User: The target is an F-box associated domain-containing protein from Caenorhabditis, possibly just one domain of it. Its sequence is: MRLDTITLTEQDLIQFLHKWISNEAYHNLETLSIYTEHRINIDLIRQAIEFEEYDPSHPEKRPADYRIDQSYVSSTPITLYLNQDFVEIKRITDGKRAFLALGPFDFDLLVHKD

The starting binder is a nanobody: DVQLVESGGGLVQPGGSLRLSCAASGRTISNDAMGWFRQAPGKAREFVVAISSSGRTIDAVSLEGRFTISRDNAKNTVYLQINSLRPEDTAVYYCASVPGTLYGRAFSEGRVDYWGQGTLVTVSS

Computed backbone of the complex, before any changes:
Amino acid sequence: MRLDTITLTEQDLIQFLHKWISNEAYHNLETLSIYTEHRINIDLIRQAIEFEEYDPSHPEKRPADYRIDQSYVSSTPITLYLNQDFVEIKRITDGKRAFLALGPFDFDLLVHKD
Amino acid sequence: DVQLVESGGGLVQPGGSLRLSCAASGRTISNDAMGWFRQAPGKAREFVVAISSSGRTIDAVSLEGRFTISRDNAKNTVYLQINSLRPEDTAVYYCASVPGTLYGRAFSEGRVDYWGQGTLVTVSS
Repeated sequence: MRLDTITLTEQDLIQFLHKWISNEAYHNLETLSIYTEHRINIDLIRQAIEFEEYDPSHPEKRPADYRIDQSYVSSTPITLYLNQDFVEIKRITDGKRAFLALGPFDFDLLVHKD
Repeated sequence: DVQLVESGGGLVQPGGSLRLSCAASGRTISNDAMGWFRQAPGKAREFVVAISSSGRTIDAVSLEGRFTISRDNAKNTVYLQINSLRPEDTAVYYCASVPGTLYGRAFSEGRVDYWGQGTLVTVSS
């Protein structure tokens, strides 16, 4: 499921992440991609969550790409490439992995498929 | 007055590689999502690749990873690297500028604010 929104705050994103990590909400979430018009202070978000940085010496520890098949518009499937900006977070109740990229104007969360 | 000007097209052999450039003028593209579309003879224009303002990339699954986009914001330019060229890659390639996130919906023709004039790539059979 994807959300297109033009405005969210750092606190909104932090609350969202905490609820996913604690398994309190968003149980069936696959992907979230957000564009904002306002610059996001990504350091505040990074300070509010536990994550693992990408380890370039062990690239096999995570997928190199992520396939997005579902769309609300008529379009072909796309591949998203996980670059070095993606960090890993885990849902604490079951260890479900997700990959998170934070930019000053965009935010991506990709819940791992298997 | 915004212009996107593609270059680098031409005739190539199957299995070859080609690098296309798209130089922008009239606006700074560093905060834009940029992408490439193509249109083969007799077909609709189709999505190839896109890159977000932060450098994250997507491509069409059908292209099997043979197409790589990059950007050089200092030169106000985006590039398309095409590898392992096949005759079906023969098309006019268009540079496109779109606002917004790469992932809110598939990168689609209806969201493009600015188009280039196109550059022809011909892959011999």

Where does it sit?

Expert: On a patch of strands and loops that includes the target's P77 to Y81 stretch and acidic D106 and D108. Numbering is sequential along each chain, with no antibody scheme. All structures and binding effects here are model predictions, presumably reasonable but not measured.

User: What does G104H/G110D do? Neither CDR3 glycine holds a steady target contact.

Expert: This candidate is a better predicted binder and becomes the current lead. H104 rests against the target's S33, while D110 makes no lasting contact. The ring plausibly adds surface that glycine lacks, though the two mutations are not tested separately.

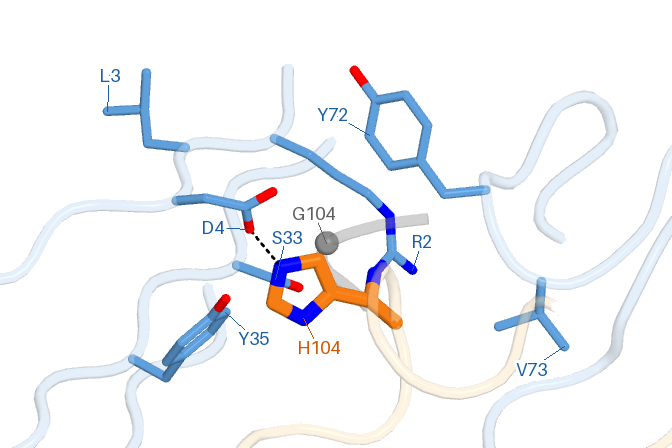
G104H near target S33 and Y35, with the old side chain gray, the new one orange and target residues blue. These views use one predicted model apiece and draw its polar contacts as dashes; the discussion ignores those that don't recur across predictions.

User: And R56W/D59G in CDR2? R56 forms salt bridges with target D106 and D108 and lies against F86 and A101. D59 pairs backbones with target T79, and touches and hydrogen-bonds to Y81.

Expert: It is expected to be a much weaker binder, and the model cannot place it reliably. Losing the charge pairing, the Y81 bond or both could be responsible.

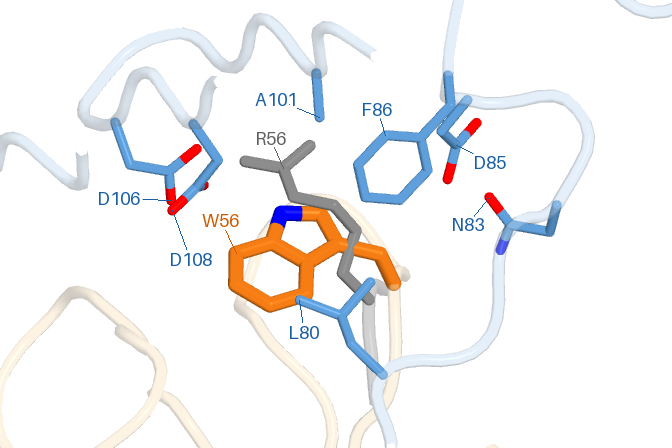
R56W with target F86, A101, D106 and D108.

User: What about I58V/T101G/F107T? CDR2's I58 lies on target I78, T79 and L80. In CDR3, T101 grazes target Y35, and F107 grazes V73.

Expert: The result is a better predicted binder, and all three mutations enter the current lead. V58 keeps isoleucine's partners, G101 brushes target Y35 and D106, and T107 brushes S74 and I78. Binder Y103 gains contact with target D108, though binder R111 nears the like-charged target R2. Smaller side chains may help CDR3 settle, but no single mutation can be credited.

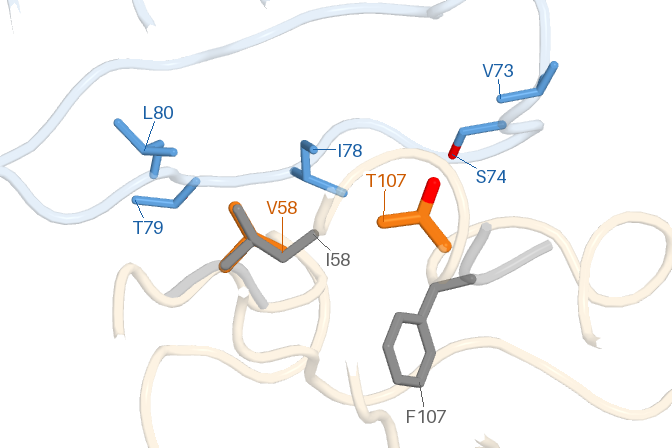
I58V and F107T with target V73, S74, I78, T79 and L80.

User: How does S54G/R111H fare? CDR2's S54 hydrogen-bonds to target D106. CDR3's R111 touches target V73 and forms a salt bridge with D4, close to R2.

Expert: Predicted binding is about the same, so the current lead stays. G54 bonds to target D106 through its backbone, and H111 has no stable contact. Binder Y103 trades its hold on target D108 for a bond to S33. These exchanges may cancel out.

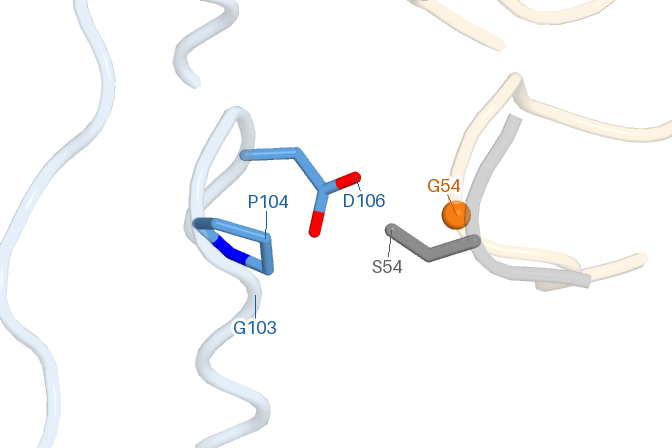
S54G beside target G103, P104 and D106.

User: And N31D, in CDR1? N31 only skims target F105.

Expert: It is neither a better nor a poorer predicted binder, and is not kept. D31 has no steady partner, suggesting that this peripheral position contributes little.

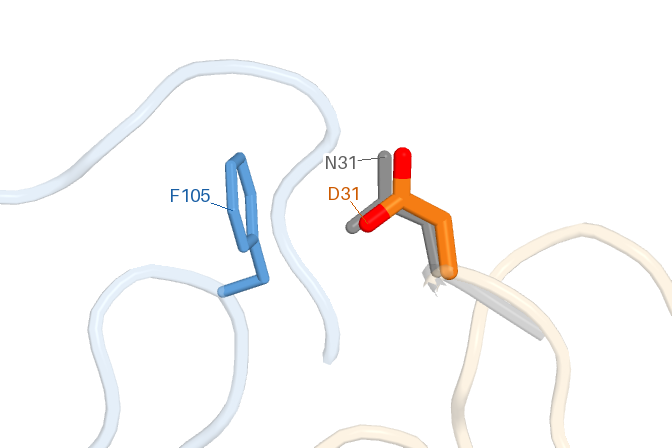
N31D near target F105.

User: What happens with R56H/T107V? R56 pairs with the target's aspartates, while T107 lightly touches target S74 and I78.

Expert: This is a far poorer predicted binder, with no trustworthy placement. Histidine is shorter than arginine and mostly neutral, so it probably cannot bridge the aspartates, although T107V may contribute.

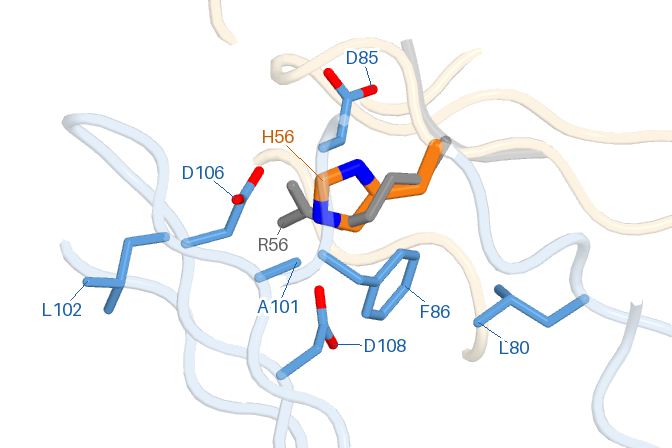
R56H with target F86, A101, D106 and D108.

User: And L102G? That CDR3 leucine sits against target I34 and Y35.

Expert: It is expected to be a stronger binder and becomes the current lead. G102 only brushes target Y35, F105 and D106, but CDR2 gains: S52 hydrogen-bonds to target D106, and R56 presses against D106 and bonds to A101's backbone. Removing the side chain seems to let the neighbouring loop seat more closely.

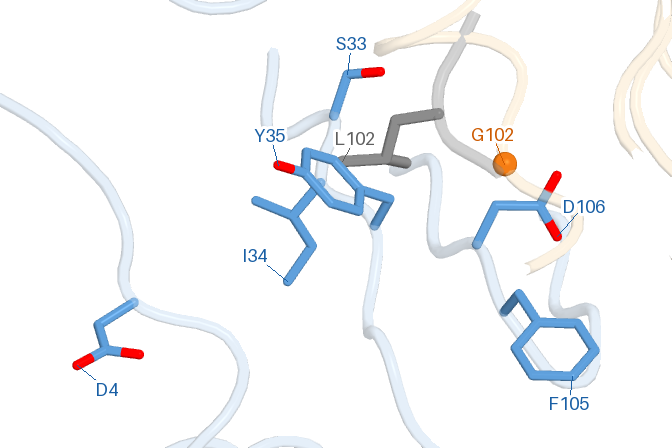
L102G with target I34, Y35, F105 and D106.

User: What about T57A/Y103L? CDR2's T57 pairs backbones with target Y81. CDR3's Y103 hydrogen-bonds to target S33 and D108 and lies against L80 and D108.

Expert: A much weaker binder is expected. A57 keeps the backbone pairing, but L103 holds nothing steadily, and binder S52 loses target D106. Losing the tyrosine is the likelier cause, though it is not isolated here.

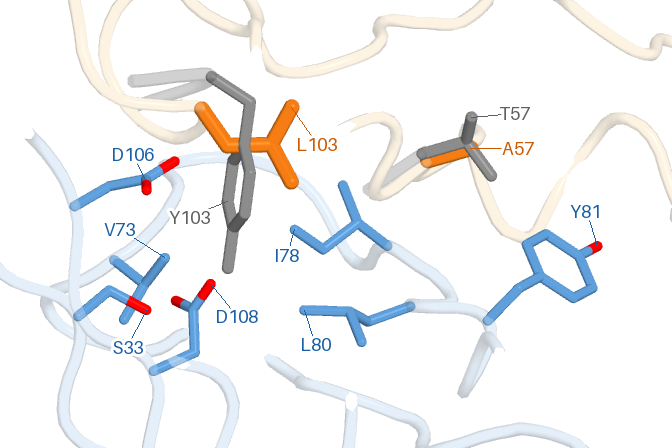
Y103L and T57A with target S33, L80, Y81 and D108.

User: And S53R/R56Q? CDR2's S53 grazes target F105, while R56 engages F86, A101 and both aspartates.

Expert: That gives a poorer predicted binder. Q56 retains only target F86, and R53 rests on F105 but approaches the positive R39. Neutral glutamine cannot form salt bridges, and repulsion at R53 may add to the cost.

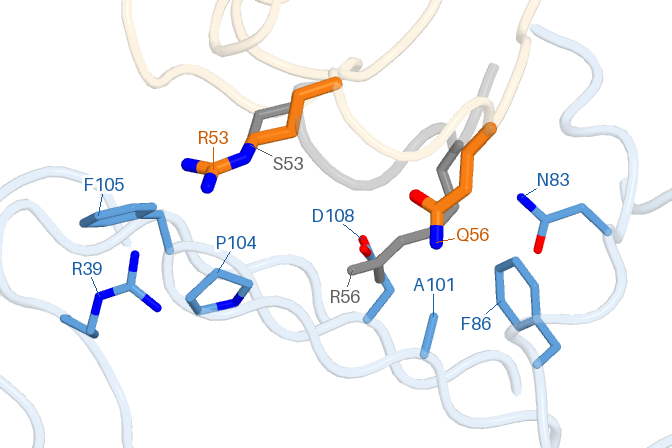
R56Q and S53R with target R39, F86, F105 and D108.

User: What does Y103H do, given tyrosine's contacts with target S33, L80 and D108?

Expert: Predicted binding hardly changes, and the current lead stands. H103 still touches target L80 and bonds to D108, although the S33 bond goes. A ring with a hydrogen-bond donor appears able to stand in for tyrosine.

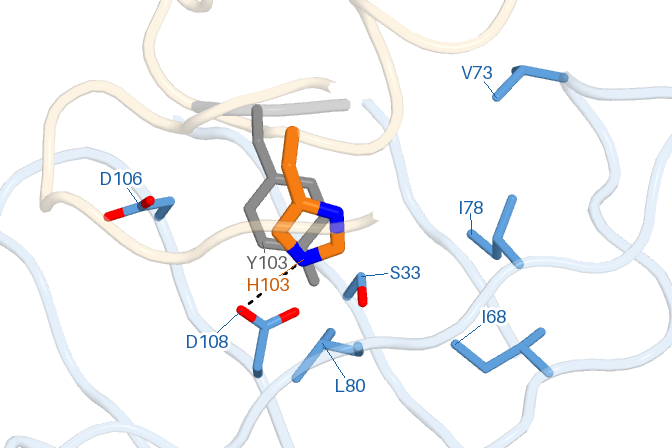
Y103H with target S33, L80 and D108.

User: And S53G/Y103W/R111A? Besides the tyrosine, that replaces light touches from S53 to target F105 and from R111 to Y35.

Expert: It is expected to bind about as well as the current lead, which is retained. W103 spreads across target I68, I78 and L80 and bonds to D108, while G53 and A111 make no lasting contact. Tryptophan is also a ring with a donor, but its extra surface brings no net gain in this combination.

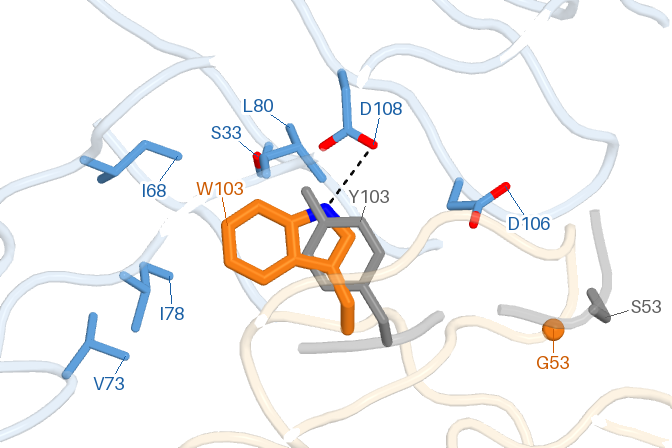
Y103W and S53G with target I68, I78, L80 and D108.

User: How about G101S/G102F/H104E? Both glycines skim target F105 and D106, and G102 also Y35. H104 by now hydrogen-bonds to target S33 and I34 and touches Y35 and V73.

Expert: This candidate is expected to be a weaker binder. S101 grazes target Y35, F102 meets S33 and D108, and E104 forms a salt bridge with R2 but loses histidine's bonds. Binder S52 lets go of target D106. Added bulk and the missing histidine could both matter.

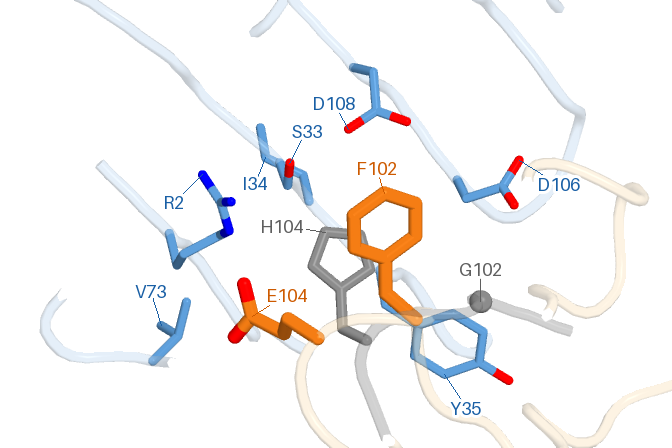
H104E and G102F with target R2, S33, I34, V73 and D108.

User: And Y103I, at the tyrosine that reaches target S33, L80 and D108?

Expert: It is a poorer predicted binder. I103 finds no steady partner. Like leucine, it has neither ring nor donor, so hydrophobicity alone seems insufficient here.

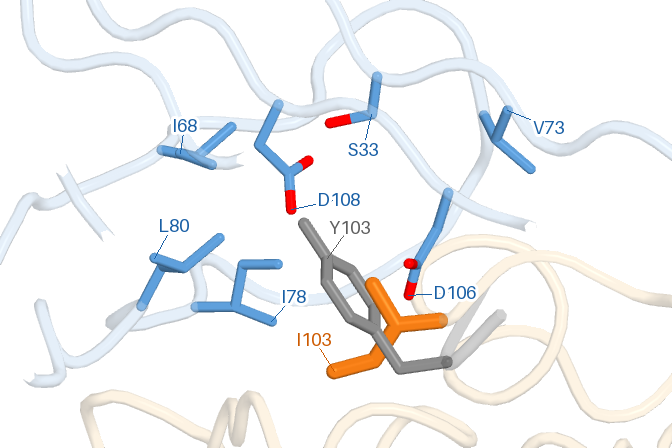
Y103I with target S33, L80 and D108.

User: What about S52L? That CDR2 serine hydrogen-bonds to target D106.

Expert: The prediction is a far weaker binder. L52 only grazes target D108, binder S54 loses its bond to D106, and R56 loosens. Leucine lacks the hydroxyl and probably crowds the polar cluster around that aspartate.

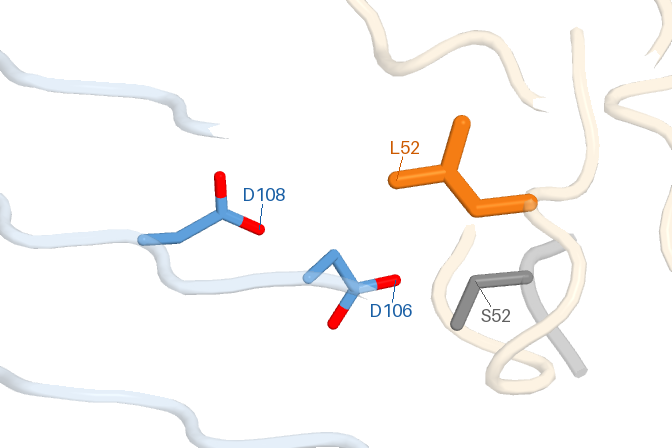
S52L with target D106 and D108.

User: And G102R, where glycine brushes target Y35, F105 and D106?

Expert: It is a much poorer predicted binder. R102 lies on target Y35, but binder R105 loses that contact and S52 loses target D106. As with leucine and phenylalanine, bulk here seems to disturb CDR2's seating, and a positive charge does not compensate.

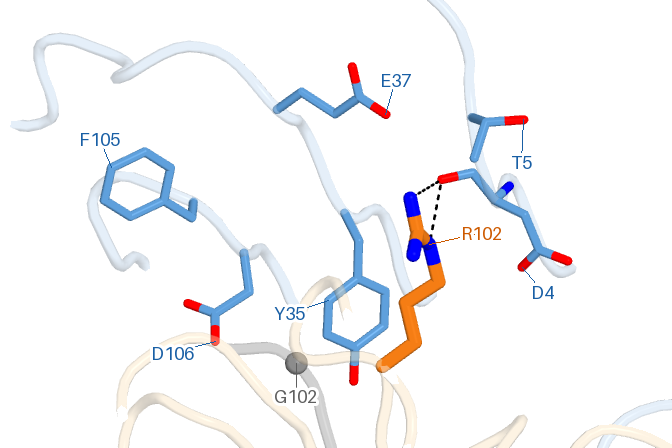
G102R with target Y35, E37, F105 and D106.

User: What of T57Q/D59Y/G102K? T57 and D59 pair backbones with target Y81 and T79, D59 also bonds to Y81, and G102 skims the Y35 area.

Expert: This one is expected to be a far weaker binder. Both backbone pairings survive, and Y59 hydrogen-bonds to target D65 instead of Y81. K102 lies on target Y35 while binder S52 loses D106. The resemblance to G102R points to the lysine, without clearing the other mutations.

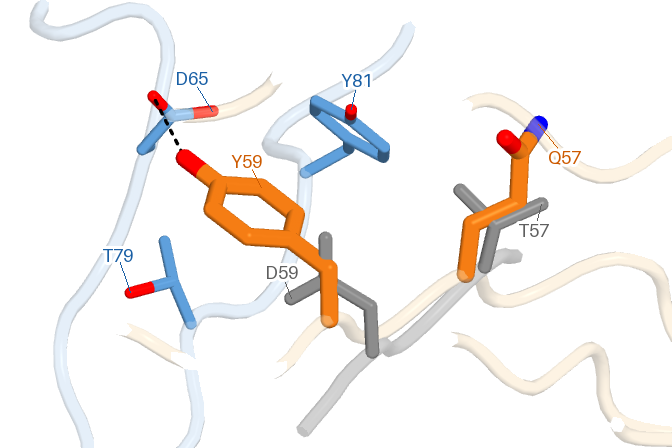
D59Y and T57Q with target D65, T79 and Y81.

User: And S52D/Y103F/T107E? S52 bonds to target D106, Y103 bonds to S33 and D108, and T107 grazes V73 and S74.

Expert: A far poorer predicted binder results. D52 has no stable contact, F103 keeps its packing but loses the hydrogen bonds, and E107 bonds to target S71. Repulsion between binder D52 and target D106 is a plausible cause, alongside the missing tyrosine hydroxyl.

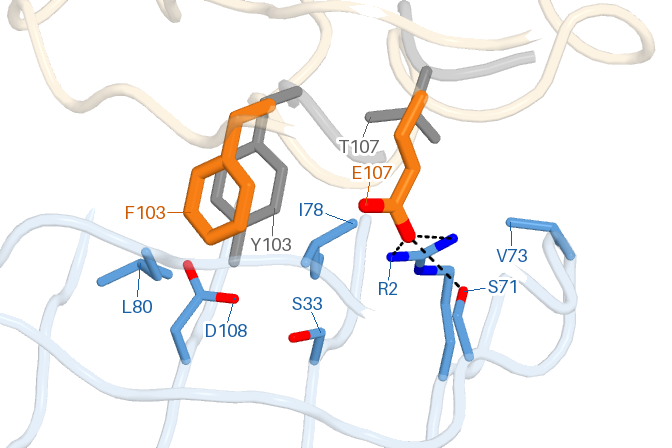
Y103F and T107E with target S33, S71, V73, L80 and D108.

User: How does N31V/G101N/R105L fare? N31 skims target R39 and F105, G101 skims F105 and D106, and CDR3's R105 rests on Y35.

Expert: It is expected to be a weaker binder. V31 and L105 hold no steady contact, N101 grazes target Y35, and binder S52 again loses target D106. CDR3 may have shifted, but the contacts do not single out a cause.

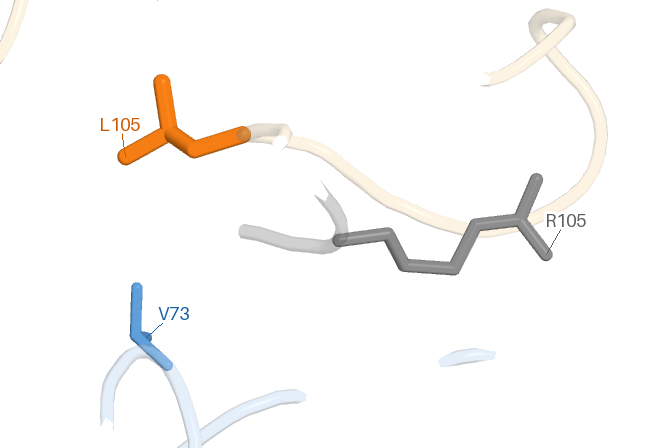
R105L near target V73, with the old binder laid onto the new pose.

User: Which design is best overall?

Expert: The current lead, carrying I58V/T101G/L102G/G104H/F107T/G110D. It is a far better predicted binder than the start, with a confidently modelled interface. Its sequence is: DVQLVESGGGLVQPGGSLRLSCAASGRTISNDAMGWFRQAPGKAREFVVAISSSGRTVDAVSLEGRFTISRDNAKNTVYLQINSLRPEDTAVYYCASVPGGGYHRATSEDRVDYWGQGTLVTVSS

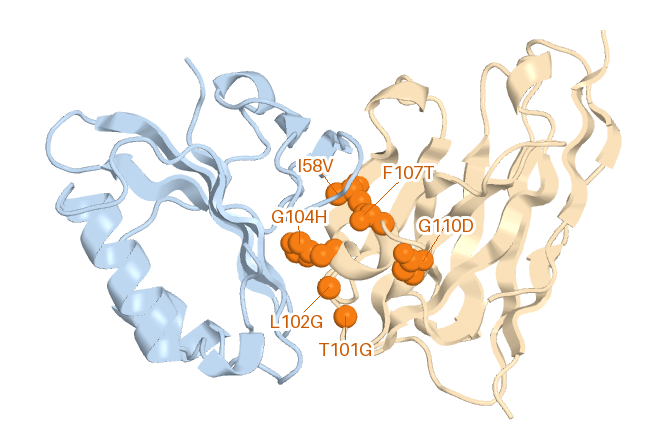
The whole final complex, with the target pale blue, the binder pale orange and side chains that differ from the start as orange spheres.

User: So what does this target want from a binder?

Expert: The predictions favor hydrogen-bond donors and a positive charge at target D106 and D108, supplied by binder S52, S54 and R56, although a glycine backbone can stand in at 54. Every candidate replacing R56 fares worse, though each carries another mutation too. Binder T57, D59 and V61 pair backbones with the target's P77 to Y81 stretch, while F47 and V58 provide hydrophobic cover around target I78.

In CDR3, the predictions favor glycine at 102 and a ring with a donor at 103, facing target L80 and D108, even if its bond to D108 is not always essential. H104 against target S33 to Y35 and R105 on Y35 complete the interface, though neither is tested alone. They disfavor bulk at binder 102, aliphatic side chains at 103, a large or acidic residue at 52, and losing the charge at 56.